An exposed β-sheet poses a problem for molecular recognition: its strands present greasy and charged side chains close together, and a partner must cover the former without stranding the latter. The target here, a bacterial Ylxp-like protein or possibly one domain of it, offers such a surface to a helical minibinder of 85 residues. All structures and binding effects described are computed, not measured.

Target: MKILLMKVKLRASWVHSLKEKRMIVKSIVQRLRNKFNISVCEVECQDMHQTIVIGITGICGSSSQMDSTIENIITFIECNTDAEIIDIQAEEDVL

Starting binder: SKEEKEDKKLKKKVKSIVKKAKKVFKKPEDYLLFLAMLAVELLKVGDKKGAKFVLAEVAKDPNALKYIEEAGVKEALEAFKKFLQ

Predicted starting complex, target first:
């Protein structure tokens, strides 16, 4: 049983308030939860209006399924928000 | 016993995962939330023992409940509260 530890950092350079940022974060987090069997939340930089950092965890049966899930999450984020991905950390562990 | 040996092995794996989470997320408010979310995912796939050992690690921090409450992730909060009962 494979465990995903993933952190994605996004930049939303047009955002001018924490209220606007929270709407964007809520939207992408909910869309990710609906599309994938994962847990997602905002982590880090909660007080910065142009930086979004989300943490992702999920369970996969194989390293191949994990790699596909990571690629699909990245593509989904790119297609479902105007925020730019500026960093990805993805780690795998076994339980 | 066989069960004690398997539990020791599982606890070792959980501690390894905790170490990775601390490296990736750095701050306790973030990695404790991440671990509580992981416990939810373990419960969803039926790994109750794995989830219990993960939540036991989360509970070592006296501020964990506060951090998870502040994050507003309902399922993670419910799982942790149930564990504390």
């Amino acid at each position: 049983m494979k465990i995903l530890l993933m952190k994605v950092k996004l930049r939303a350079s047009w955002v001018h308030s924490l209220k606007e940022k929270r709407m964007i974060v809520k939207s992408i987090v909910q869309r990710l939860r609906n599309k994938f069997n994962i847990s997602v939340c905002e982590v880090e930089c909660q007080d910065m209006h142009q930086t979004i950092v989300i943490g992702i965890t999920g369970i996969c049966g194989s390293s191949s399924q994990m790699d596909s899930t990571i690629e699909n999450i990245i593509t989904f984020i790119e297609c479902n928000t105007d925020a730019e991905i500026i960093d990805i950390q993805a780690e795998e562990d076994v339980l | 016993s066989k069960e004690e040996k398997e539990d020791k092995k599982l606890k070792k794996k959980v501690k390894s995962i905790v170490k990775k989470a601390k490296k990736v997320f750095k701050k306790p408010e973030d990695y404790l939330l991440f671990l509580a979310m992981l416990a939810v995912e373990l419960l969803k796939v039926g790994d109750k023992k794995g989830a219990k050992f993960v939540l036991a690690e989360v509970a070592k921090d006296p501020n964990a409940l506060k951090y998870i409450e502040e994050a507003g992730v309902k399922e993670a909060l419910e799982a942790f509260k149930k564990f504390l009962q």

The binder's first helix lies along target residues Glu92 to Leu95 and reaches Lys7, while its second crosses the strands bearing Leu5, Cys41 and Thr57. Each mutant is built on, and compared with, the reference, meaning the best design so far.

The mutant combining K20I and G50A underperforms in silico. In the first helix, binder Lys20 forms a salt bridge with target Asp93 and a hydrogen bond to the Glu92 backbone. Isoleucine can do neither and merely rests against acidic side chains, a plausible cost. Position 50 only grazes target Leu95 either way.

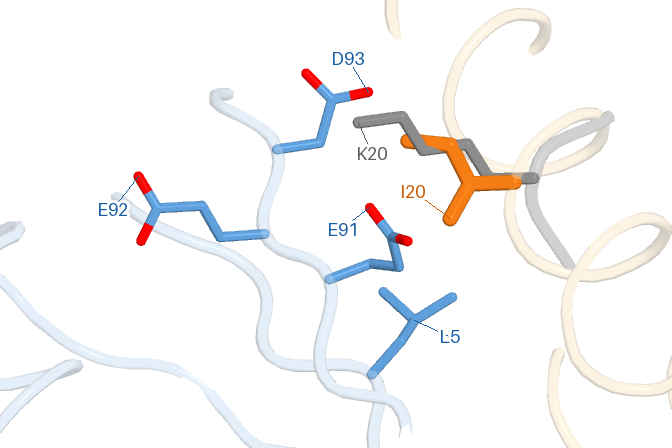
K20I near target Leu5 and Glu91 to Asp93, with the old side chain gray, the new one orange and target residues blue. Dashes in these pictures mark polar contacts in a single prediction; some don't hold up in repeat predictions, and the text doesn't count them.

With F25D and E41K, the ranking holds level and the reference stays. Binder loop residue Phe25 lies against target Lys7, Val43 and Gly55; aspartate trades most of that packing for a salt bridge with Lys7. In the second helix, Lys41 gives up glutamate's hydrogen bonds to target Ser39 but finds Asn37. Gains may offset losses.

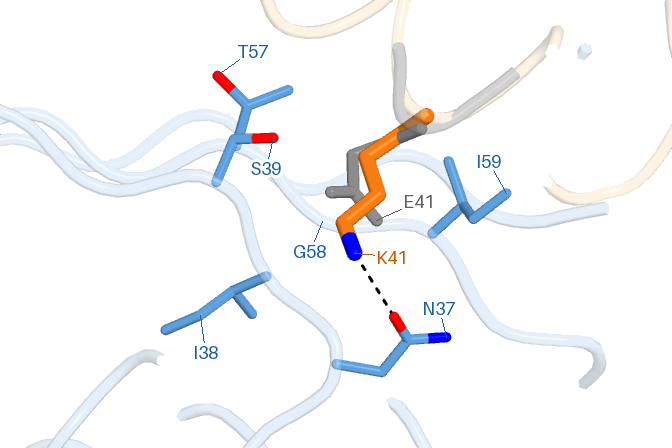
E41K beside target Asn37 to Ser39 and Thr57 to Ile59.

A21I together with L33Q ranks far lower. Binder Leu33 covers target Cys41, whereas the more polar glutamine finds no lasting contact. Position 21 hardly reaches target Leu5 in either form, but a branched side chain might disturb the binder's own packing.

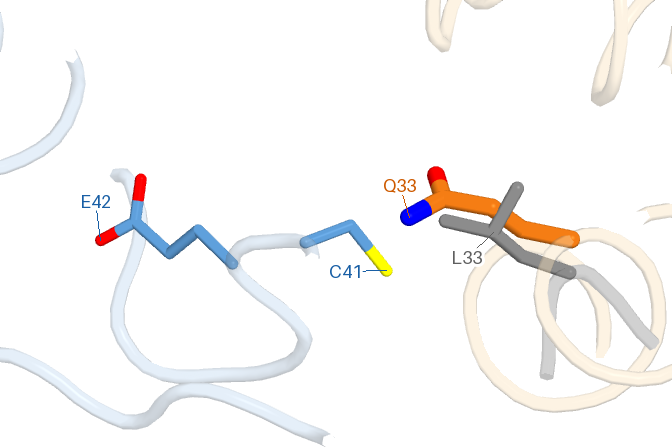
L33Q beside target Cys41 and Glu42.

Pairing V24Y with E41S yields a mutant that ranks lower. Binder Val24 touches only target Lys7; tyrosine spreads to Leu5, Met6, Gln89 and Glu91. Serine at 41 still hydrogen-bonds to target Ser39 but loses the packing on Ile38, Thr57 and Ile59. That loss may outweigh the added surface, though neither replacement is tested alone.

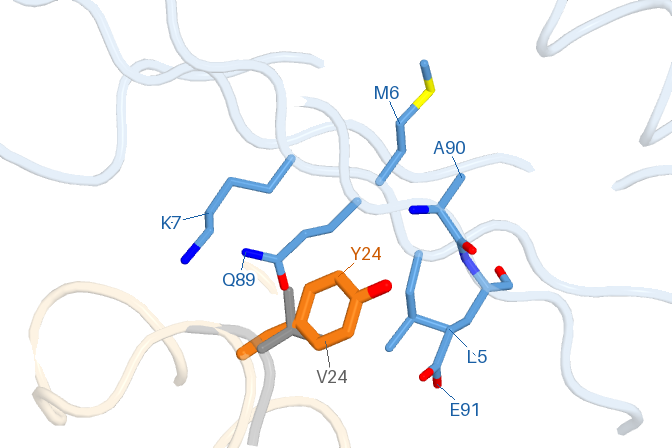
V24Y among target Leu5 to Lys7 and Gln89 to Glu91.

F25K with D30N underperforms severely in silico. No reliable binding arrangement emerges, so new contacts cannot be read. Lysine would bring positive charge close to target Lys7, and asparagine would neutralize binder Asp30, which hydrogen-bonds to the target's Glu44 backbone.

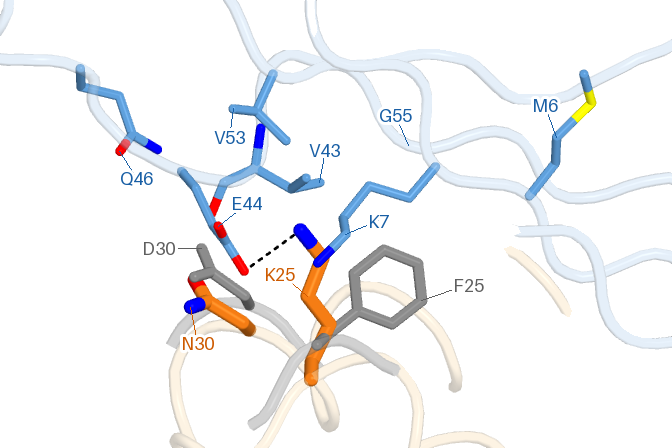
F25K and D30N with target Lys7, Val43, Glu44 and nearby residues.

The mutant carrying A21E and E41P ranks much lower. It docks differently, with binder Glu21 hydrogen-bonding to target Gln89 and Pro41 touching Asn37. Proline lacks an amide hydrogen and may distort the second helix, besides removing the bonds to target Ser39.

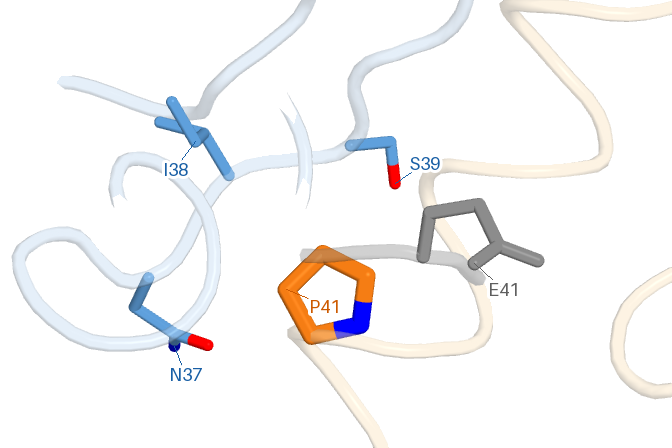
E41P near target Asn37 to Ser39, with the reference binder laid onto the mutant's pose.

L10P plus L42M leaves the ranking essentially unchanged, and neither is kept. Binder Pro10 lets go of target Leu95, while Met42 retains leucine's contacts with Ile59 and Leu95 but not Met1. This end of the interface appears forgiving.

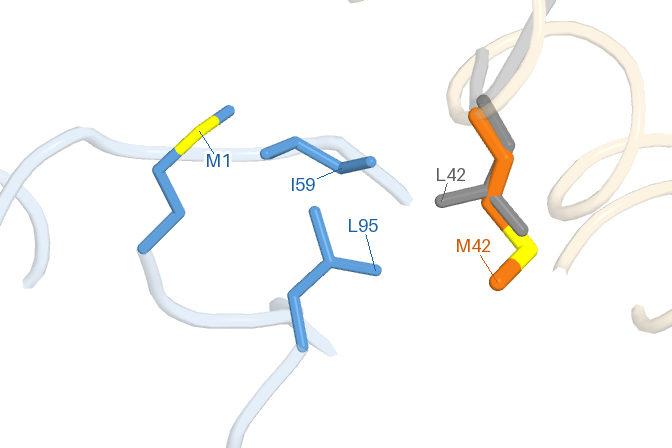
L42M beside target Met1, Ile59 and Leu95.

When K13R accompanies F25R, the mutant ranks far lower. The prediction settles on no dependable complex. Arginine preserves the charge of binder Lys13, beside target Leu95, but at 25 it again puts a cation near target Lys7. Since aspartate is tolerated there, repulsion is a reasonable suspicion.

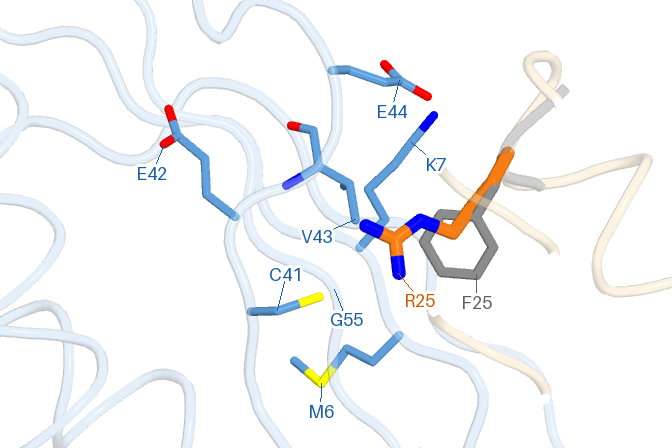
F25R near target Lys7, Val43 and Gly55, with the mutant laid onto the reference's pose.

S16H with I17A outperforms the reference in silico. Binder Ser16 scarcely reaches target Asp93, but the longer histidine hydrogen-bonds to it. Ala17 sheds isoleucine's packing on target Ile3, Asp93 and Leu95 and makes a backbone hydrogen bond to Asp93, while binder Lys20 loses its salt bridge there. Polar pairing may suit this carboxylate better than hydrocarbon cover. Both replacements enter the reference.

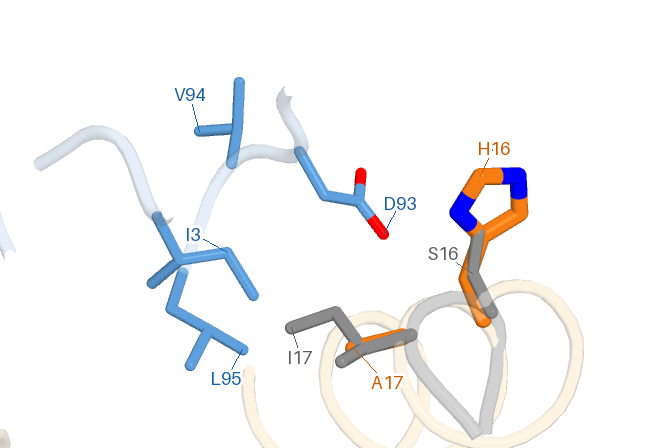
S16H and I17A beside target Ile3 and Asp93 to Leu95.

Combining K20I and V24M makes no appreciable difference to the ranking, so the reference stands. Binder Met24 extends from target Lys7 across Leu5, Met6, Gln89 and Glu91. Ile20 touches target Leu5 but again forfeits the hydrogen bond to Glu92, perhaps cancelling a benefit from methionine.

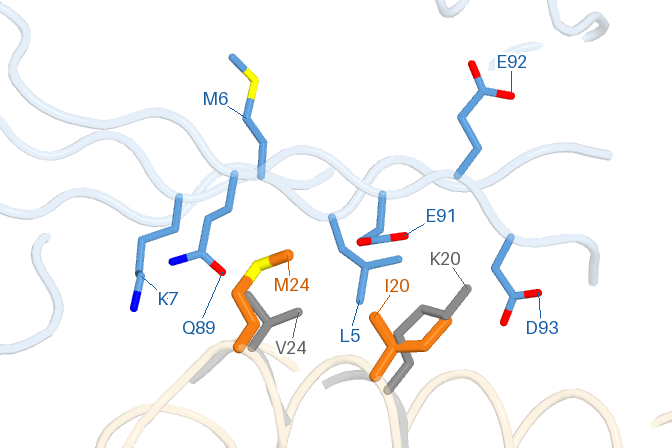
V24M and K20I among target Leu5 to Lys7, Gln89 and Glu91 to Asp93.

V24M paired with K27R ranks higher. Methionine makes the same broad contact, keeping the backbone hydrogen bond to target Lys7, and this time binder Lys20 remains. In the binder's loop, Arg27 hydrogen-bonds to target Gln46, where lysine has no stable partner. Either may contribute, and both are carried forward.

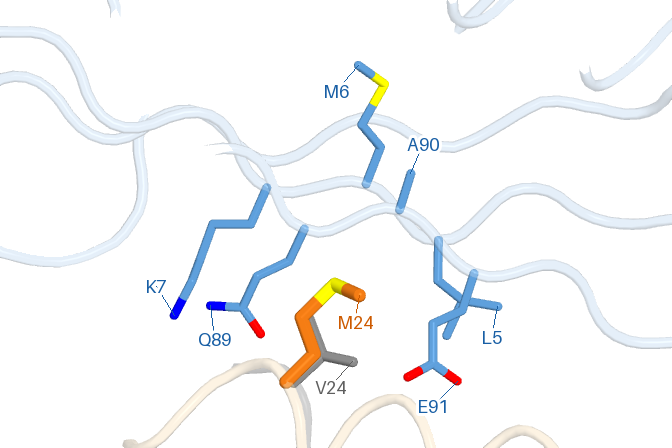
V24M among target Leu5 to Lys7 and Gln89 to Glu91.

The mutant with K13R and F34Y ranks alongside the reference and is set aside. Binder Arg13 adds contact with target Val94. Tyr34 keeps phenylalanine's packing on target Leu5 and Thr57, loses Ile56, and hydrogen-bonds to Thr57 and the Leu4 backbone. Those bonds may only repay the cost of removing water from a hydroxyl. Tolerance of Arg13 also points to Arg25 as the earlier liability.

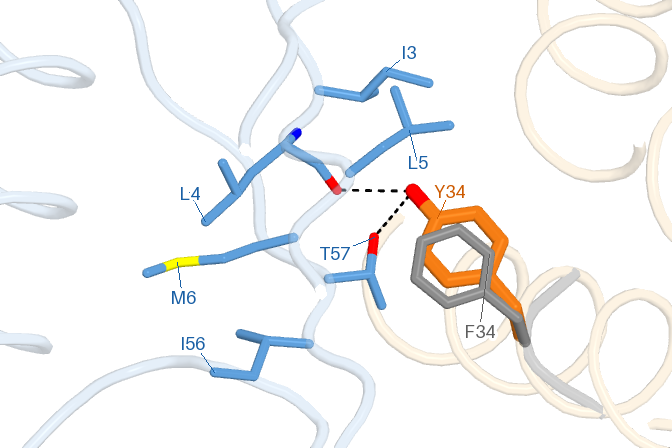
F34Y among target Ile3 to Met6, Ile56 and Thr57.

K20Y and D47E together underperform by a wide margin in silico. Binder Lys20 by now forms a salt bridge with target Glu91 as well as bonding to the Glu92 backbone; tyrosine replaces these with packing on Leu5 and Glu91. Binder residue 47 still touches target Met1, making position 20 the likelier cause.

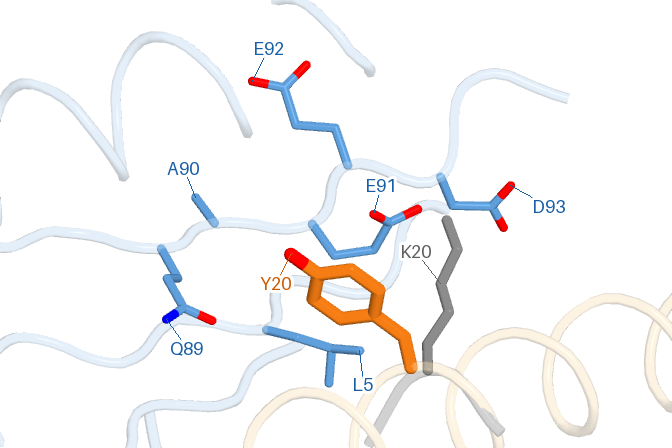
K20Y near target Leu5 and Gln89 to Asp93.

A mutant bearing F25A and M37F ranks lower. Binder Ala25 leaves target Lys7, Val43 and Gly55 largely uncovered, without aspartate's compensating charge. Phe37 meets the same target residues as methionine, so its bulk buys no new partner. Binder His16 and Ala17 also lose their original bonds to target Asp93.

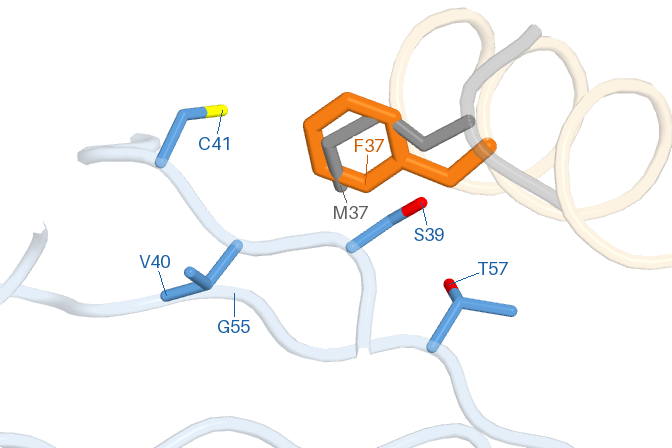
M37F over target Ser39 to Cys41, Gly55 and Thr57.

With D30L and D47N, the design ranks much lower. Binder Leu30 still lies against target Val43 and Glu44 and removes a like-charge pairing, but the hydrogen bond to the Glu44 backbone disappears, as does binder Arg27's bond to Gln46. Asn47 stays on target Met1. These polar links seem to matter more than relieving repulsion.

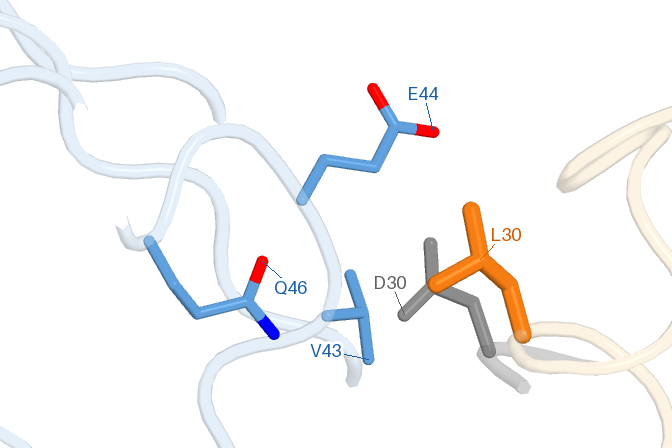
D30L beside target Val43, Glu44 and Gln46.

K13Q combined with L33W underperforms sharply in silico. Binder Gln13 stays on target Leu95, and Trp33 extends beyond Cys41 to Glu42 and Val43. However, binder Met37 loses target Val40, and Glu41 loses Ile38 and Thr57, suggesting that the large ring shifts the second helix.

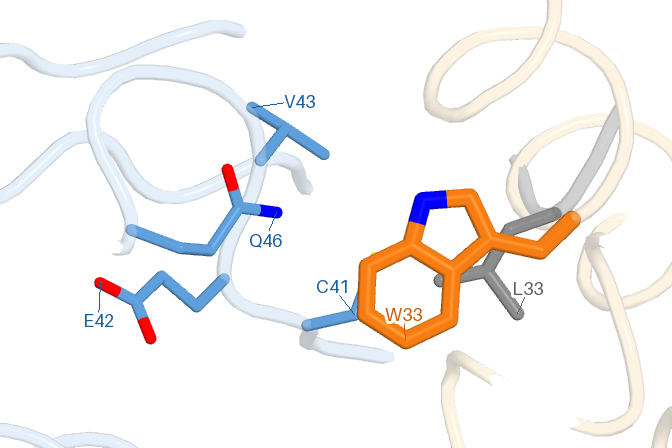
L33W beside target Cys41 to Val43 and Gln46.

The best design therefore carries S16H, I17A, V24M and K27R. It ranks far higher than the starting binder, with a confidently predicted interface.

Final binder: SKEEKEDKKLKKKVKHAVKKAKKMFKRPEDYLLFLAMLAVELLKVGDKKGAKFVLAEVAKDPNALKYIEEAGVKEALEAFKKFLQ

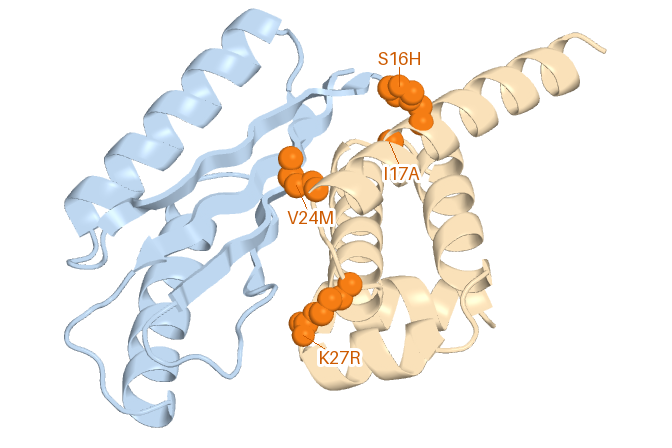
The final complex, with the target pale blue, the binder pale orange and side chains that differ from the start as orange spheres.

For this target, the predictions favor a closely fitted nonpolar center bordered by polar partners. At the center, binder Leu33, Phe34 and Met37 cover target Cys41, Leu5 and Thr57, while flexible Met24 reaches between Lys7 and Glu91 and Phe25 lies on Val43. Along the target's acidic Glu91 to Asp93 stretch, they favor histidine at binder position 16, a small residue at 17 and lysine at 20. Binder Arg27, Asp30 and Glu41 supply hydrogen bonds to target Gln46, Glu44 and Ser39, respectively.

Because replacements come in pairs, the cautions are inferences: avoid positive charge or alanine at binder position 25, larger residues at 21, loss of lysine at 20 or aspartate at 30, glutamine or tryptophan at 33, and proline or serine at 41. Added contact alone does not reliably improve predicted binding.